# Designing a minibinder against a Clostridium DUF722 protein

How can a helical binder grip a site that combines exposed backbone, a small hydrophobic patch and several positive charges? Polar groups give up water on binding and need well-placed partners in return. That is the problem a DUF722 domain-containing protein from Clostridium poses for a 74-residue minibinder. All structures and binding effects here are model predictions, and experiments might show otherwise.

Target sequence: MNKELFRKTENLLKNYNRLETEIKLIKAEIEDIKESYTGCVAIGYSEKSGSTNKFSSMVEDEIIRKEKDLFYLKRDLEYKVKLKRRIDLAIQTLRTKEEKDLVKLKYINQPNVSWGNVAYILRYNKDYCRKELRNKIIRQIADFIFYNPGVQERFII

Starting binder: SEELEEVKEFLKTLPFPEALAVFKAINAFVKKEKKELKKLGGKGSEELFQVIDFFELFQDFLYDHFPEIEDYVN

Predicted starting complex, target first:
């Protein structure tokens, strides 16, 4: 695995909490637009015969803008939720509790801790955790996020 | 957190000989404080542990940004 892909994968893990926060914020924005959309539809529906065409057109334009905003937010949400799911599943493929705990301690928990602290908690050698174990974990996570698109022809009988 | 990131950005700007010197100074400090931590047997040592962890984070950063350090310290 090249250095660029390793760094990209590790950066995804480092930004895991930001990704979770972004998902929550997008969901909240979608709900805010839905509530205002309901108000726009109610105002448009309450207009009677004799209303001005300009007011009706302004309400219709606002509904169209809200629908466009919802479309892009839902697409962004779908992408981020899918990415988070891939990261979560990749972490679940780690074989040992110690590997999963390393990811939590180093990348997910706040504040993050030093490799010395990780090694102390896991009862491993520091350089083993920082070099061999980190590399093994990042390579496996990258395989499930970037390099393993579900190729069926490679299953073992 | 912002102060930690400002220090990291400063460390990135160092020429390698200076980055190595900073690493070695931190390493000597951390080794000294770890010996003190062992003498305490873990009692009343949480503050010392946090100080060690804090400086080890900078060593971890220096290893990642200046991988050649590995050749000069072990």

Initially, binder helix 3 lies along the target's V113, S114 and W115. Binder F49 meets target N117 and Y120 at one end of the site, while binder Y63, D64 and E70 meet basic residues at the other. Every residue named with a number above 100 is the target's; the rest are the binder's. Each mutant is compared with the parent sequence, the best design so far, which changes only when a mutant ranks higher.

## The target's loop

What does K31D/K38Q/D53N do to the starting binder?

Result: Predicted binding is stronger, and this becomes the parent sequence. D53 hydrogen-bonds only to target S114; N53 keeps that bonding, adds the N112 backbone and N117, and rests against V113. An amide can donate as well as accept hydrogen bonds, which may outweigh the lost E56–K126 salt bridge and L57–V113 packing. Positions 31 and 38 make no lasting contact, but removing lysines could also help against a basic site.

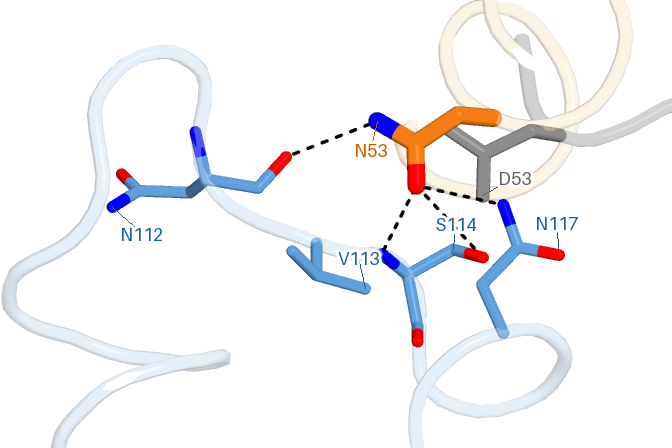
D53N, with the old side chain in gray, the new one in orange, and target N112, V113, S114 and N117 in blue. Each close-up shows one of several predicted models, with close polar atoms joined by dashes; only those that persist from model to model count as bonds in the text.

How does L57Y fare?

Result: Predicted affinity falls sharply. L57 sits against target S114, whereas the tyrosine mutant has no reliable bound arrangement. The ring is probably too bulky so close to the loop.

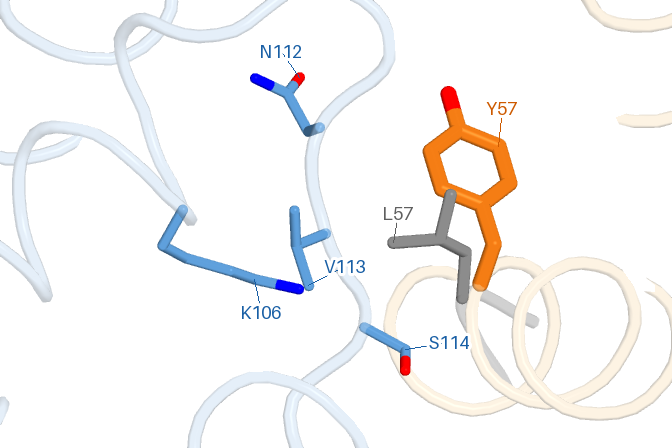
L57Y beside target K106, N112, V113 and S114.

What happens with N53H/D60Y?

Result: The mutant ranks far lower, and the model cannot place it confidently. It replaces both the loop-binding amide and the carboxylate that pairs with target K106 and hydrogen-bonds to the W115 backbone. Either loss could be responsible.

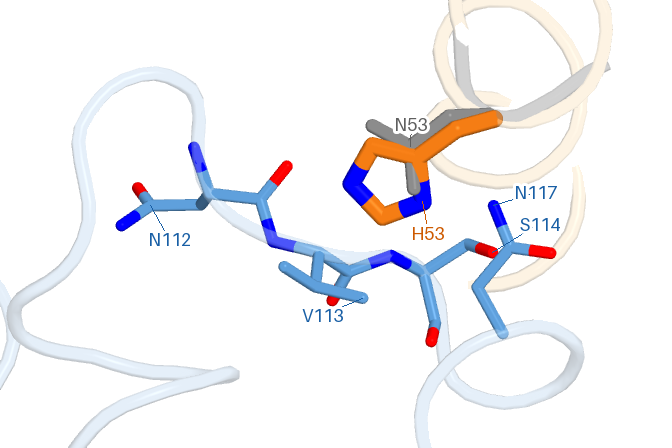
N53H, overlaid on the earlier design's pose, with target N112, V113, S114 and N117.

Where does N53S/L57N/Y63Q rank?

Result: It ranks far lower, with no dependable pose. Serine may be too short to reach N53's partners, N57 substitutes a polar group for the leucine against target S114, and Q63 removes the ring against R130. Their separate costs are unresolved.

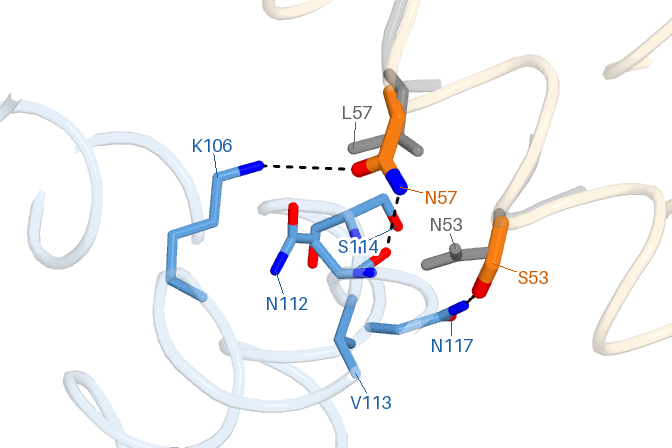
N53S and L57N near target K106, N112, V113, S114 and N117.

## The basic patches and the middle of helix 3

What is the effect of Q50Y/D60E/E70Y?

Result: Predicted binding is weaker. E60 retains the contacts with target K106 and W115, and position 50 stays unengaged. Y70, however, gives up the salt bridges to R130 and K131, while the Y63–R130 and D64–R134 contacts also disappear. The damage seems concentrated at this basic patch, although no mutation is isolated.

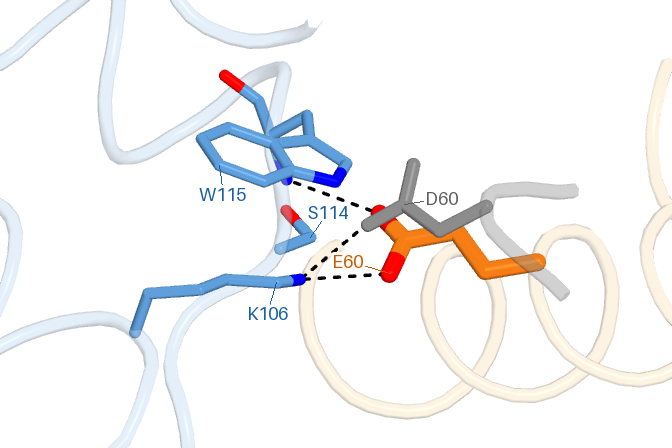
D60E with target K106, S114 and W115.

How does the binder respond to E56P/E70Q?

Result: By the model, it is much less likely to bind, and its placement is uncertain. Proline cannot make E56's hydrogen bond to target S114 and probably distorts helix 3. Glutamine lacks the charge that pairs with R130 and K131.

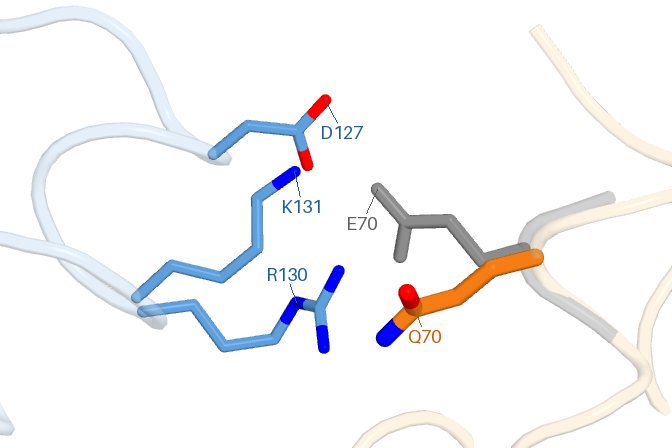
E70Q, superimposed on the earlier design's pose, near target D127, R130 and K131.

What does E56G do?

Result: Predicted affinity rises, and the mutation is carried forward. Glycine gives up glutamate's hydrogen bond and packing with target S114, but F49 gains a backbone hydrogen bond to N117 and contact with I121, and D60 settles against S114. Although glycine usually destabilizes helices, removing this side chain may let the helix sit closer.

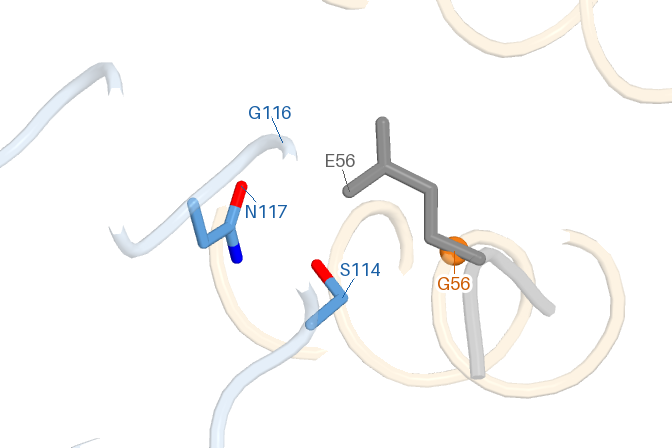
E56G beside target S114, G116 and N117.

## The hydrophobic patch and the central contacts

How does L37S/F49L/L57Y compare with the parent sequence?

Result: Predicted binding is far weaker, and no convincing complex emerges. In the parent, L37 grazes target Y120 and F49 covers N117, Y120 and I121. Shrinking them may hurt, but L57Y is already suspect from its earlier test.

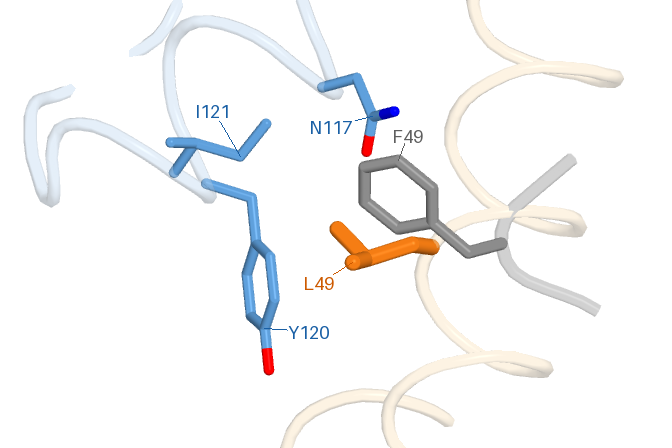
F49L with target N117, Y120 and I121.

What does L57Y do alone, now that G56 is present?

Result: It again ranks far lower. Leucine's contact with target S114 gives way to an unresolved pose, so G56 evidently does not make room for tyrosine. This mutation could by itself explain the preceding drop.

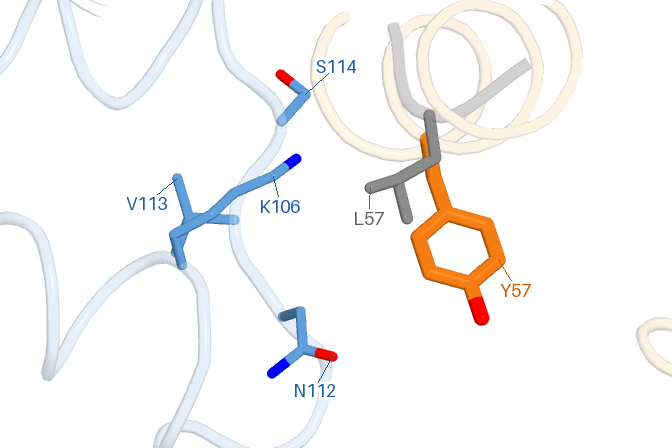
L57Y near target K106, N112, V113 and S114.

What follows from F49L/E70A?

Result: The mutant is predicted to bind more weakly. L49 keeps the backbone hydrogen bond to target N117 and contact with Y120, but no longer packs against N117 or I121. A70 only brushes R130 and forms no salt bridges. Both ends of the interface lose contacts, so both mutations may contribute.

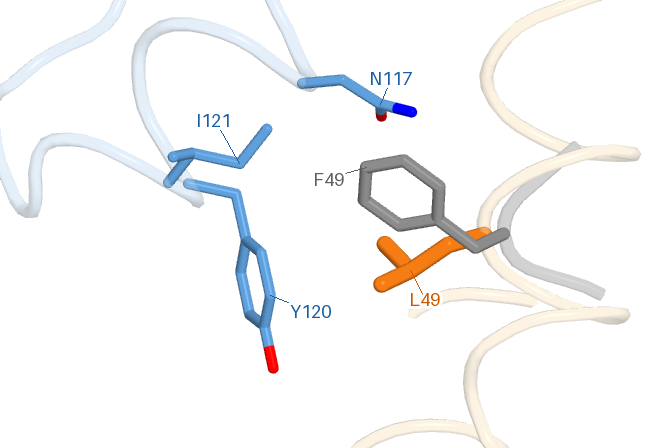
F49L facing target N117, Y120 and I121.

How does Q59M/D60P affect the design?

Result: Predicted affinity falls steeply, leaving no trustworthy pose. Q59 hardly reaches target K126, whereas D60 engages K106, S114 and W115. Proline is therefore the likelier cause, removing a central carboxylate and potentially bending the helix.

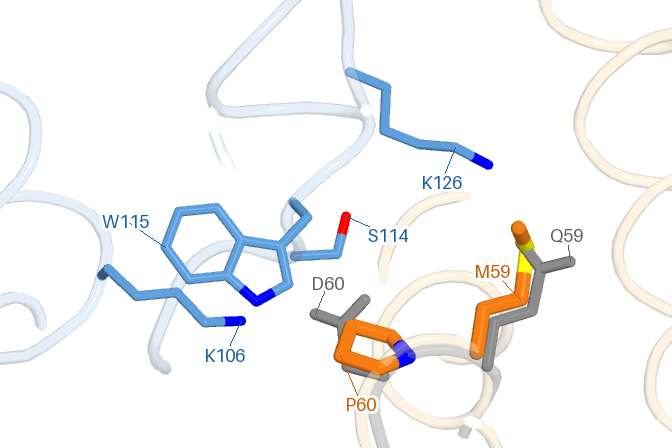
D60P and Q59M, laid over the earlier design's pose, with target K106, S114, W115 and K126.

What happens when D31K/G56E restores two starting residues?

Result: Predicted binding is weaker. E56 regains its hydrogen bond to target S114, but the F49 and D60 contacts that came with glycine vanish. This supports the idea that the helix's fit outweighs that bond, though K31, which has no stable contact, could add a charge effect.

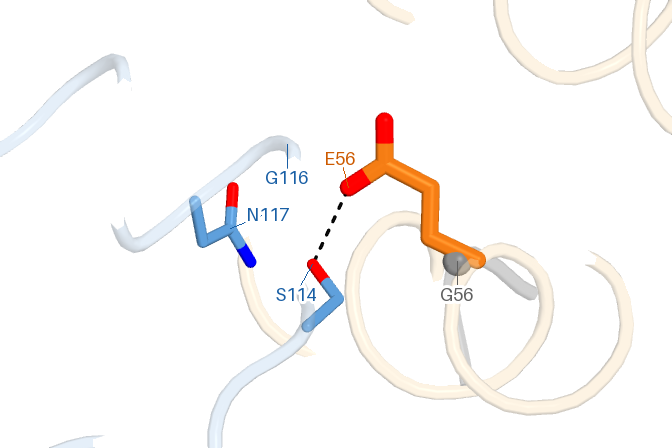
G56E with target S114, G116 and N117.

What does N53H do on its own?

Result: The model makes binding much less likely and finds no reliable placement. N53 fits among target N112, V113, S114 and N117. Histidine can also hydrogen-bond, but its larger ring probably cannot match that geometry.

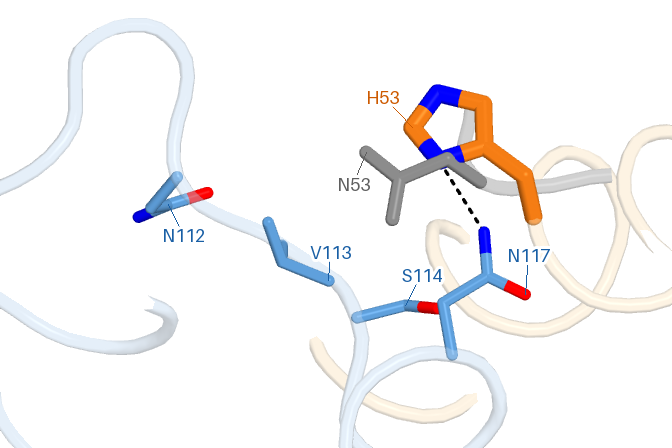
N53H beside target N112, V113, S114 and N117.

## The ends and rim of the interface

Where does F58I/E70D rank?

Result: It ranks higher and becomes the parent sequence. D70 keeps the salt bridges to target R130 and K131, and neither residue at 58 makes steady contact. The contacts do not explain the gain, and neither mutation can be credited alone.

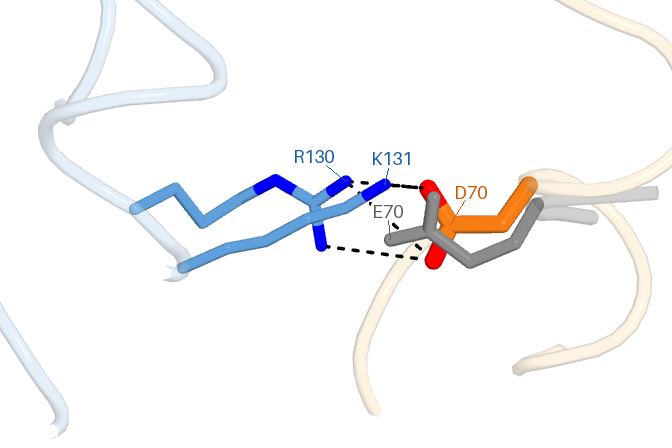
E70D with target R130 and K131.

What comes of Q59E?

Result: Predicted affinity is essentially unchanged, so Q59 stays. A glancing contact with target K126 becomes a salt bridge, and D64 pairs with R134, but F49 loses its packing against Y120. These changes may cancel, and exposed salt bridges often contribute little.

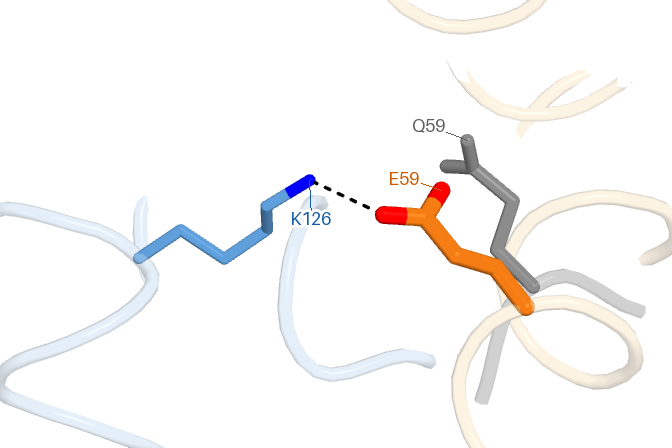
Q59E beside target K126.

How does Q50E/F66Y fare?

Result: It ranks about the same and is not kept. Position 50 loses a faint contact with target P111, and position 66 remains unengaged. Both appear peripheral.

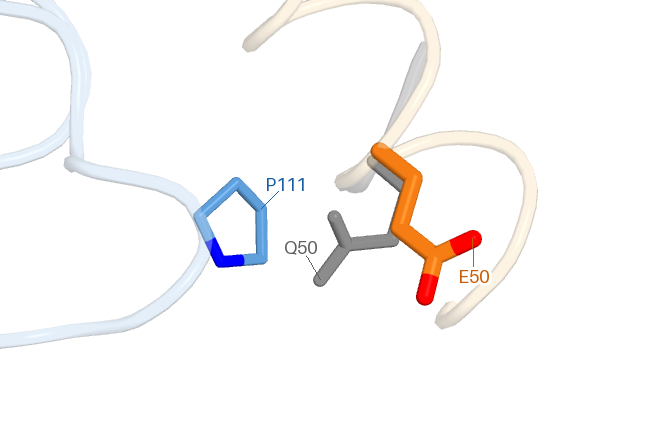
Q50E near target P111.

What is the effect of G42W/F49T/N53Q?

Result: Predicted binding is much weaker. T49 loses phenylalanine's contacts with target N117, Y120 and I121, and L37 leaves Y120. Q53 keeps much of the loop network but loses the S114 backbone bond and N117 packing. W42 finds no partner, and a D64–R134 salt bridge does not compensate. Uncovering the hydrophobic patch is a plausible, though unisolated, cause.

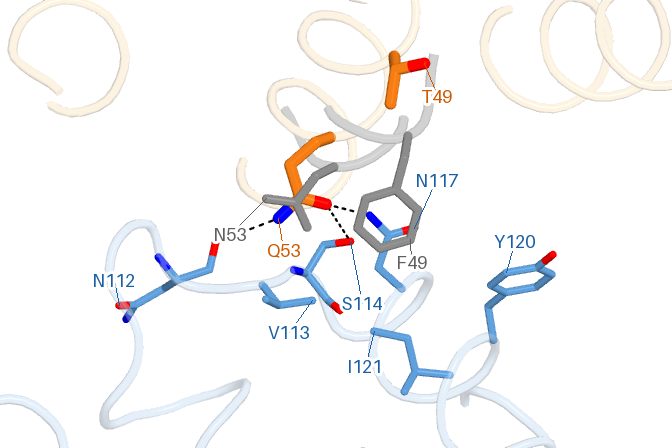
N53Q and F49T with target N112, V113, S114, N117, Y120 and I121.

What does Y63A do?

Result: Predicted affinity falls a long way. Tyrosine lies against target R130, which alanine scarcely reaches. Aromatic rings pack favorably with arginine, and this single mutation suggests that the contact matters greatly.

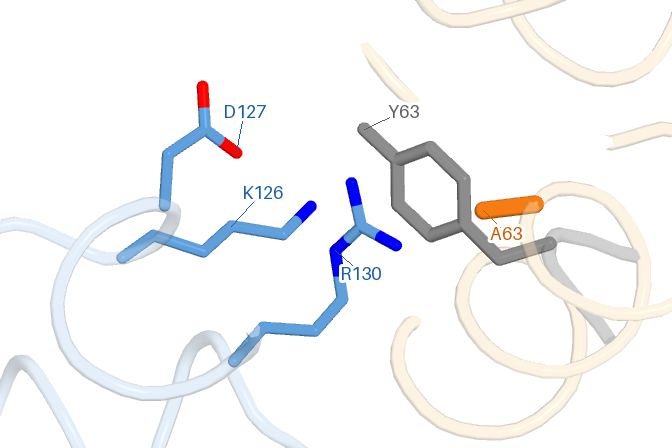
Y63A near target K126, D127 and R130.

How does E3L/A25V/N27S compare?

Result: Predicted binding holds about level, and the parent sequence stays. Positions 3 and 25 have no lasting target contact before or after. S27 loses a marginal touch on target K126, and D64 pairs with R134, again without evident benefit.

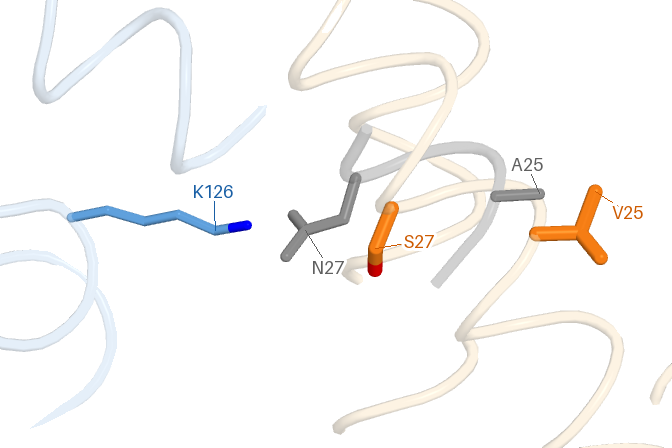
N27S and A25V with target K126.

## The whole interface

The best design carries K31D/K38Q/D53N/E56G/F58I/E70D. It ranks far higher than the starting binder, and its interface is predicted with confidence.

Final binder: SEELEEVKEFLKTLPFPEALAVFKAINAFVDKEKKELQKLGGKGSEELFQVINFFGLIQDFLYDHFPEIDDYVN

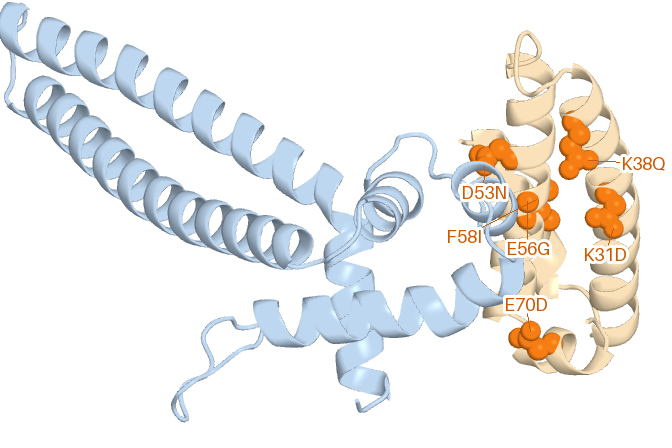
The final complex, with the target in pale blue, the binder in pale orange and side chains that differ from the start as orange spheres.

At the center, the predictions favor asparagine at binder position 53 to hydrogen-bond with the target's loop and N117, leucine at 57 against S114, and an acid at 60 for K106 and the W115 backbone. Glycine is preferred to glutamate at 56, apparently because it lets neighboring residues fit better.

At one end, they favor phenylalanine at 49 across target N117, Y120 and I121, with L37 also against Y120. At the other, they favor tyrosine at 63 against R130 and an acid at 70, aspartate in the best design, to pair with R130 and K131.

They argue against histidine at 53, tyrosine at 57 and alanine at 63. Less directly, combined mutants warn against proline in helix 3, smaller side chains at 49 and neutral ones at 70. Extra salt bridges at the rim bring no clear predicted gain.